# Substitutions in a minibinder against a Selenomonas DUF3284 domain-containing protein

The target is a DUF3284 domain-containing protein from Selenomonas.

Target sequence: MDKQMVQVLSSIHFAERYEALCNQYSYNFRKRFVNYDNNHVLDIFREIGYQVKFHKRENFFQSVRKVGVYQFKYNISIKSGGVELIWYVMKNNKYYTGDIFSDLEYDLLNLKHRRSLPIFRNYEDLRGILTIAFRMYEDMTAAFLRVYREVSQEDESSVISP

Starting binder sequence: MIRFSDLSEEDQRRVRRRSRMFFGADPSGTVREIKARLLAQYDQMPEPGRQSVDRFLKLLRALEQ

This is the structural model for those sequences.
Amino acid sequence: MDKQMVQVLSSIHFAERYEALCNQYSYNFRKRFVNYDNNHVLDIFREIGYQVKFHKRENFFQSVRKVGVYQFKYNISIKSGGVELIWYVMKNNKYYTGDIFSDLEYDLLNLKHRRSLPIFRNYEDLRGILTIAFRMYEDMTAAFLRVYREVSQEDESSVISP
Amino acid sequence: MIRFSDLSEEDQRRVRRRSRMFFGADPSGTVREIKARLLAQYDQMPEPGRQSVDRFLKLLRALEQ
Repeated sequence: MDKQMVQVLSSIHFAERYEALCNQYSYNFRKRFVNYDNNHVLDIFREIGYQVKFHKRENFFQSVRKVGVYQFKYNISIKSGGVELIWYVMKNNKYYTGDIFSDLEYDLLNLKHRRSLPIFRNYEDLRGILTIAFRMYEDMTAAFLRVYREVSQEDESSVISP
Repeated sequence: MIRFSDLSEEDQRRVRRRSRMFFGADPSGTVREIKARLLAQYDQMPEPGRQSVDRFLKLLRALEQ
């Protein structure tokens, strides 16, 4: 893993927080909630303070935060019965870095196996997972900007559109 | 030659997700063709994202067999 990305993830205690999230929602896969209504899910995102777009064909929810030349993409997929969380960064409209949380944990800790996804049994569980996930997303984004801002001071002047 | 459309639903999701991240587009054609497209851009991929690109390449190699 890139040294600056290790610094980003370590500074927000990513590994501990992701493990805690998964442990808190480590329910039996047979009890997963699959008959959810997407409109109700969109309401949950709104209630926790996030406007997301549902991509129907690919079946995921996306929130985007733009800061200068950077776009931070928060992708959430729940169709599998678990909550798959992706954080990735575009720089000048091209992929720059980021991955699925389970892969980030796997790389950071040099694990043998990826951790199982957090499971939701109902809308209350989903709300709890998403609340934690979005706190992590925002902290990762803020940490990325701090770490990569320090390294990319010349790029900072180009981050502000003329 | 294994086509993207011949993959399991799970493997299609895995490949589609990565293709949208790296290419901004859905995958099409054979797994070998998708791999060739990734390799053609490999040297231009930014250092911070290299491990994620390598993971996608490893997936495509595994599915190609």

All structures are computed models, and the binding outcomes drawn from them are predictions rather than measurements.

## p.Pro46Ser

This substitution is predicted to be harmless, with no clear benefit. Binder Pro46, in the loop before helix 3, rests against target Tyr96. Serine keeps that contact and adds a hydrogen bond to the Tyr96 backbone. Elsewhere, binder Arg20 reaches target Phe60, and binder Asp26 loses its salt bridge to target Arg57. The starting sequence remains the working design.

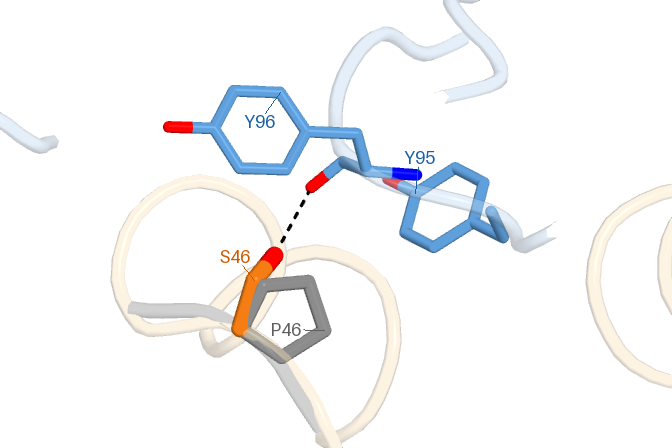
p.Pro46Ser near target Tyr95 and Tyr96, with the old side chain in gray, the new one in orange and target residues in blue. The close-ups each come from a single predicted structure, whose polar contacts are dashed; some don't hold up in repeat predictions, and the text doesn't count them.

## p.Phe22Tyr + p.Arg55Ser

The pair is expected to reduce affinity greatly and is not kept. In helix 1, binder residue 22 touches target Tyr95 as either aromatic. In helix 3, binder Arg55 forms salt bridges with target Asp99, Asp103 and Asp107, whereas serine offers only a hydrogen bond to Asp107. Binder Gln51 also loses its hydrogen bond to that aspartate. Removing a positive charge from this acidic patch is the likelier cause, although neither substitution is tested alone.

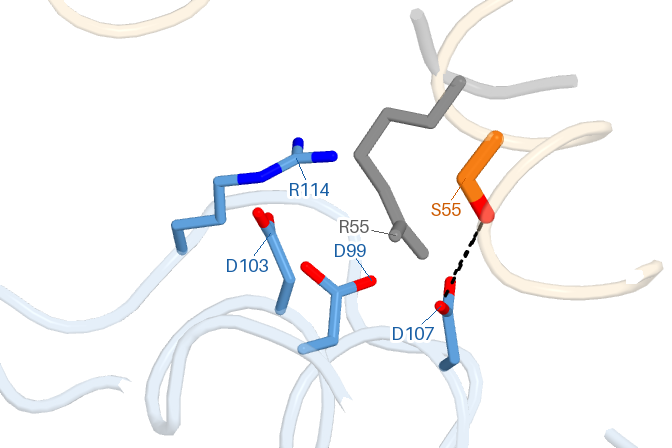
p.Arg55Ser with target Asp99, Asp103, Asp107 and Arg114.

## p.Pro48Tyr + p.Ser52His

This mutant is predicted to be very harmful and is discarded. In the working design, binder Pro48 lies against target Tyr96 and Tyr148, with a backbone hydrogen bond to Thr97. Binder Ser52 hydrogen-bonds to target Tyr95 and Asp99. The mutant cannot be placed reliably on the target, so its contacts are unknown. Larger rings may crowd this face of helix 3, but either or both could be responsible.

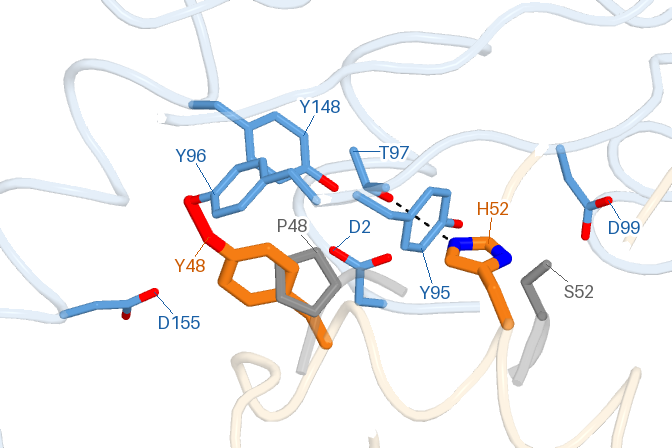
p.Pro48Tyr + p.Ser52His with nearby target residues, including Tyr95, Tyr96, Thr97, Asp99 and Tyr148.

## p.Asp26Pro

Proline here is expected to enhance affinity greatly, and the mutant becomes the working design. Binder Asp26, in a loop, forms a salt bridge with target Arg57 but also sits near the negative charge of target Glu58. Proline gives up the bridge and lies against Glu58. Binder Arg20 shifts its packing from target Glu58 to Phe60, and binder Arg18 loses its salt bridge to target Asp99. The gain plausibly reflects relief of charge repulsion, perhaps aided by a stiffer loop.

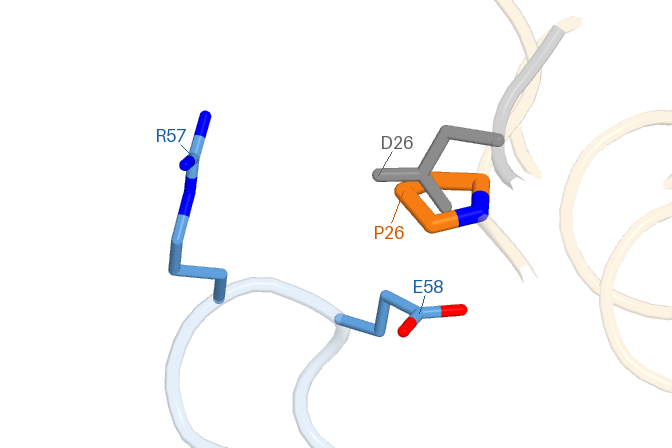
p.Asp26Pro beside target Arg57 and Glu58.

## p.Arg20Glu

The charge reversal is predicted to be harmful, so Arg20 stays. This helix 1 residue of the binder pairs with target Glu58 and leans on target Phe60. Glutamate retains the Phe60 contact but cannot form the salt bridge, which suggests that packing alone does not compensate for an unfavorable charge.

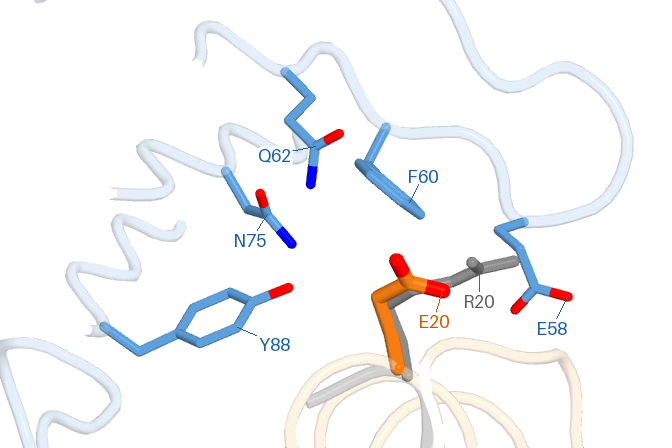
p.Arg20Glu with target Glu58, Phe60, Gln62, Asn75 and Tyr88.

## p.Arg17Ile + p.Phe22Ile

Together these substitutions are predicted to be helpful, and both enter the working design. Binder Arg17 hydrogen-bonds to target Ser77, pairs with Glu84 and touches Ile86. Isoleucine drops the polar contacts and nestles against target Ile86 and Ile100. Binder Ile22 meets target Tyr95, as phenylalanine does.

Nearby, binder Arg13 takes over the salt bridge to target Glu84, and binder Arg18 regains its bridge to target Asp99. A better hydrophobic match at position 17 is a reasonable explanation, but the contributions of the isoleucines cannot be separated.

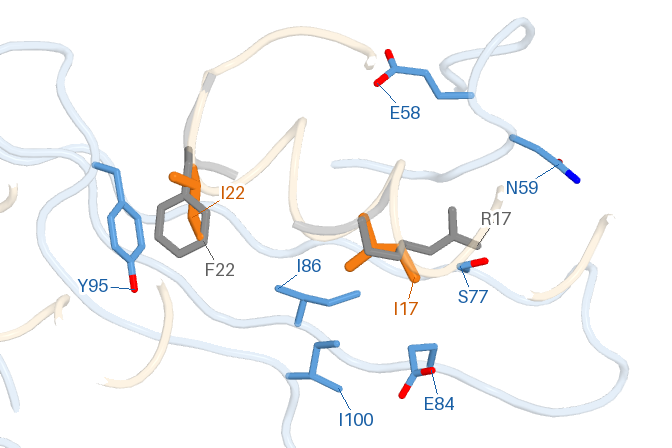
p.Arg17Ile + p.Phe22Ile with surrounding target residues, including Ser77, Glu84, Ile86, Tyr95 and Ile100.

## p.Arg18Tyr

Tyrosine is predicted to be harmless but offers no clear advantage, and it is not adopted. The salt bridges from binder Arg18 to target Asp99 and Asp103 become hydrogen bonds, and the ring settles against target Asp99 and Ile100. Binder Arg14 also picks up a salt bridge to target Asp103. These new contacts appear to offset the lost charge.

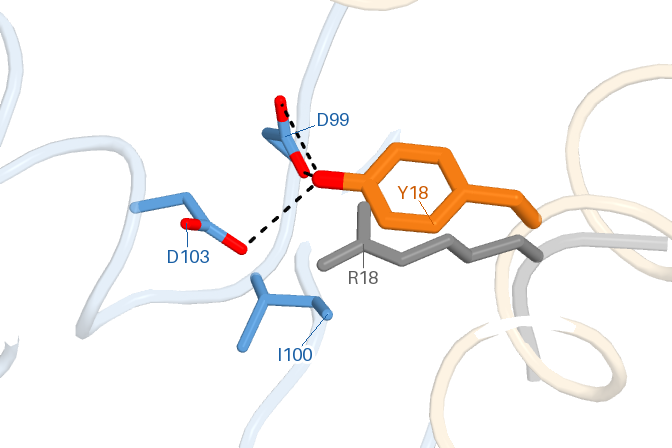
p.Arg18Tyr with target Asp99, Ile100 and Asp103.

## p.Arg18Thr

Threonine at the same position is expected to reduce affinity sharply and is rejected. No dependable model of the complex emerges. Because neutral tyrosine is tolerated, loss of charge alone is an unlikely explanation. Threonine is probably too short to reach target Asp99 and Asp103 as binder Arg18 does, and its branched side chain may also suit helix 1 poorly.

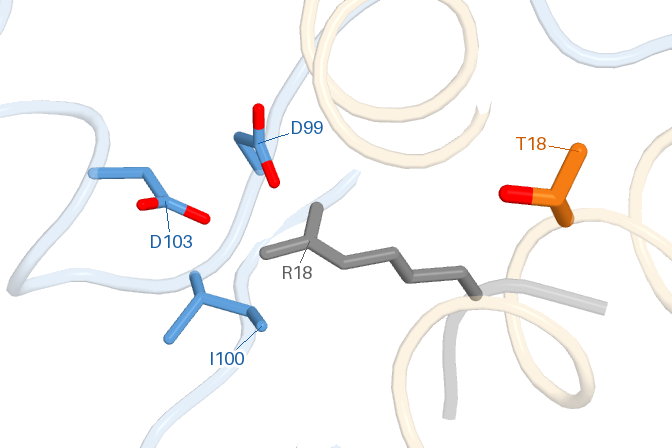
p.Arg18Thr laid onto the pose of the earlier design, with target Asp99, Ile100 and Asp103.

## p.Arg13Glu

This reversal is predicted to be harmless, and the working design is unchanged. Binder Arg13 contacts target Ser80 and pairs with Glu84. Glutamate instead hydrogen-bonds to target Ser77 and forms a salt bridge with Lys79, while binder Arg16 comes close to that lysine's like charge. With both acidic and basic partners available, this part of the target seems to accept either charge.

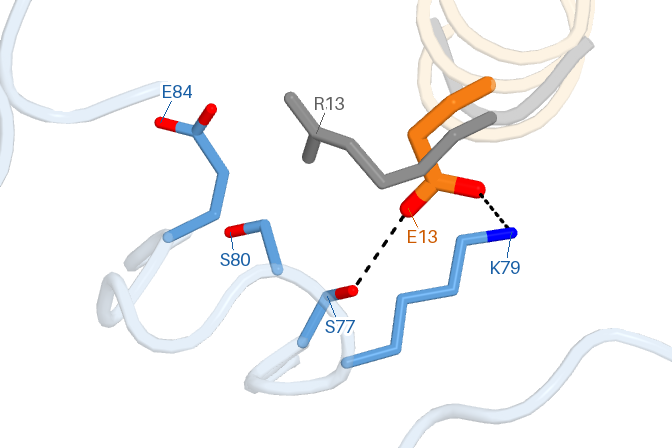
p.Arg13Glu with target Ser77, Lys79, Ser80 and Glu84.

## p.Glu10Arg

Affinity is expected to stay about the same, and the substitution is left out. Binder Glu10 only grazes target Ser80, and arginine finds no lasting partner. Binder Arg13 loses its contacts with target Ser80 and Glu84, which suggests that they contribute little.

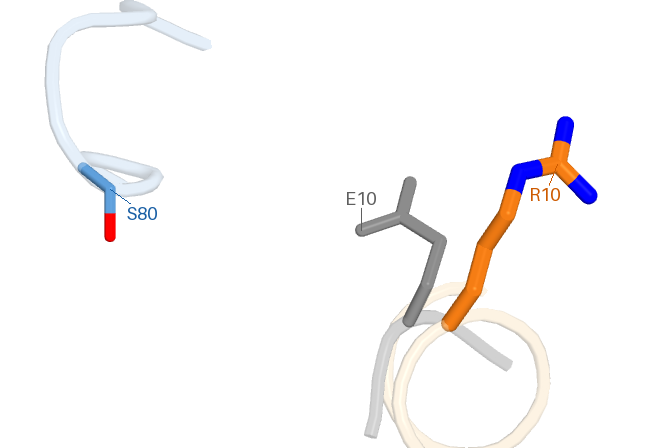
p.Glu10Arg near target Ser80.

## p.Glu9Pro + p.Arg13Glu

The combination is predicted to be harmless, with no gain to carry forward. Binder residue 9 makes no persistent target contact as glutamate or proline. Binder Glu13 again trades target Ser80 and Glu84 for Ser77 and Lys79. The result matches p.Arg13Glu alone, so proline seems to be tolerated this early in helix 1.

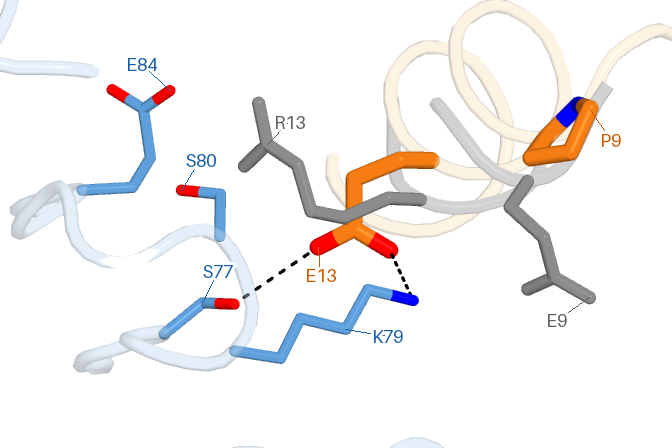
p.Glu9Pro + p.Arg13Glu with target Ser77, Lys79, Ser80 and Glu84.

## p.Gly49Ala + p.Arg50Lys

These conservative substitutions are expected to reduce affinity, and neither is retained. Binder Gly49 makes a backbone-to-backbone hydrogen bond with target Tyr96. Alanine preserves it and adds contact with target Tyr95 and Tyr96, but binder Pro48 loses its backbone hydrogen bond to target Thr97, amid other contact shifts. Binder residue 50 has no stable target contact in either form. The added methyl group may displace helix 3, although an effect of the lysine cannot be excluded.

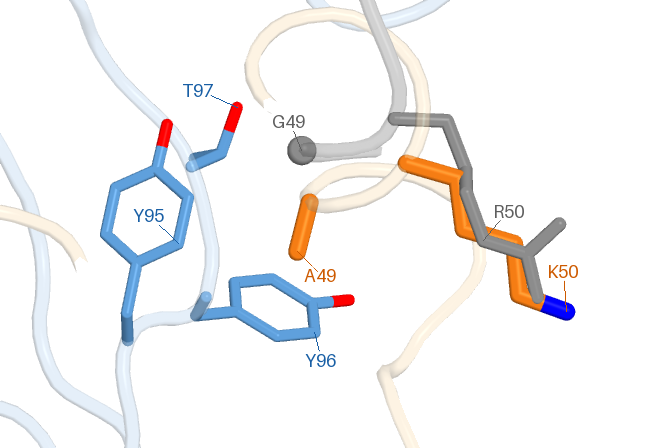
p.Gly49Ala + p.Arg50Lys with target Tyr95, Tyr96 and Thr97.

## p.Ala25Glu

Glutamate at this loop position is predicted to be harmless, and the working design keeps alanine. Either binder side chain only brushes target Glu58. The added charge is presumably too peripheral to matter.

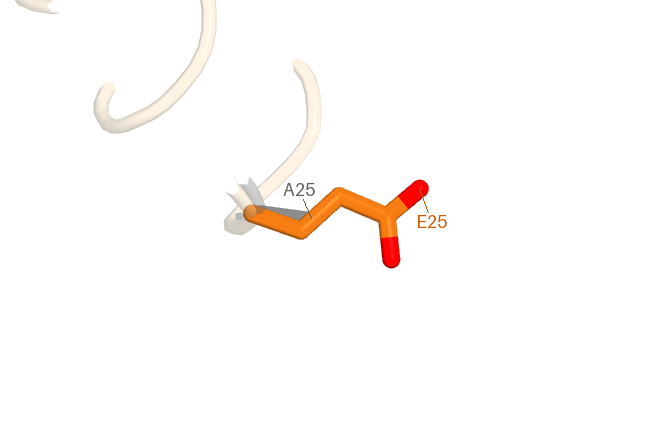
p.Ala25Glu, with no target residue close enough to be drawn.

## p.Arg16Asp

The prediction for this mutant is strongly harmful, and it is set aside. Binder Arg16 lies along target Glu58, whereas aspartate makes no sustained contact with the target. Binder Pro26 also loses its contact with Glu58, although binder Arg20 gains packing there. Repulsion between the new aspartate and the target glutamate may unsettle this region.

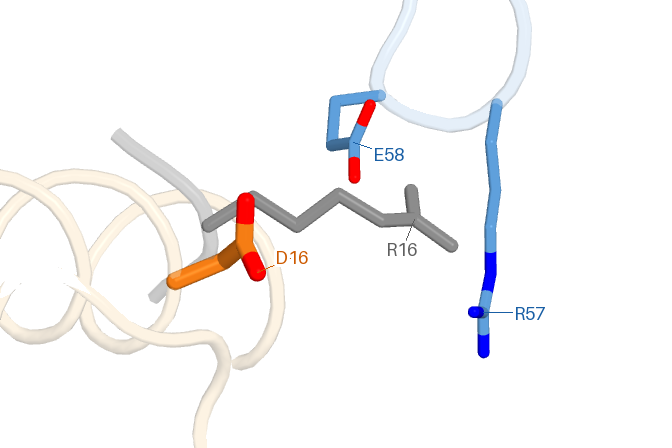
p.Arg16Asp near target Arg57 and Glu58.

## p.Arg16Ala

Alanine is predicted to be harmless, though not an improvement, so Arg16 is retained. The short binder side chain scarcely reaches target Glu58. Arginine's packing therefore looks dispensable, and the penalty for aspartate more likely comes from its negative charge or its weaker tendency to form a helix.

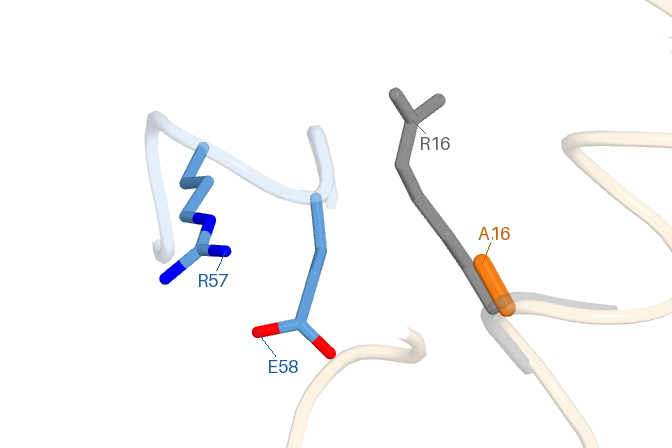
p.Arg16Ala near target Arg57 and Glu58.

## p.Pro48Ala

Little change in affinity is expected, and the substitution is not adopted. Like proline, binder Ala48 touches target Tyr96 and makes the backbone hydrogen bond to Thr97. Binder Val53 gains contact with target Tyr95. The proline ring thus appears unnecessary for seating helix 3.

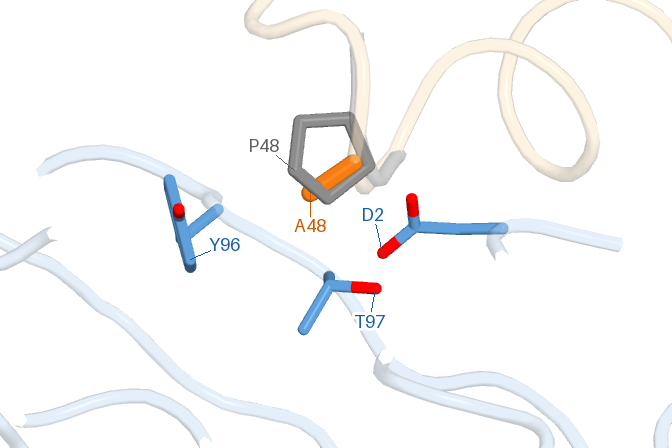
p.Pro48Ala with target Asp2, Tyr96 and Thr97.

## Final design

The best design carries p.Arg17Ile + p.Phe22Ile + p.Asp26Pro. It is expected to have much higher affinity than the starting binder, and its interface is modelled with confidence.

Final binder sequence: MIRFSDLSEEDQRRVRIRSRMIFGAPPSGTVREIKARLLAQYDQMPEPGRQSVDRFLKLLRALEQ

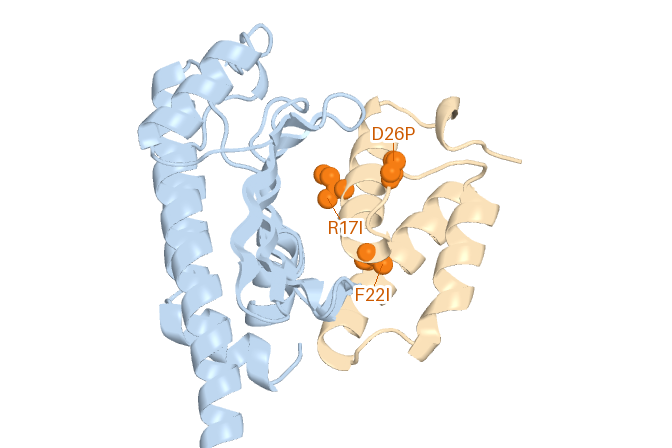
The final complex, with the target in pale blue, the binder in pale orange and side chains that differ from the start as orange spheres.

## What the target wants from a binder

The predictions favor long side chains that can donate hydrogen bonds to the acidic patch of target Asp99, Asp103 and Asp107. Binder position 18 accepts arginine or tyrosine but not threonine. Arginine looks important at position 55, although that evidence comes from a double mutant.

Around target Glu58, the models favor binder Arg20 and Pro26, and accept arginine or alanine at position 16. Acidic residues at these positions are best avoided. Nonpolar binder side chains suit the neighboring hydrophobic surface: Ile17 against target Ile86 and Ile100, Met21 against Tyr88 and Tyr95, and Ile22 against Tyr95. The isoleucines are supported only as a pair, and Met21 is never varied.

Binder helix 3 approaches target Tyr95, Tyr96 and Thr97 closely, partly through backbone hydrogen bonds. The predictions favor keeping it compact, with proline or alanine at 48, glycine at 49 and serine at 52, though larger residues are tested there only in pairs. Binder positions 9, 10, 13, 25 and 46 tolerate the substitutions tried, without a predicted gain.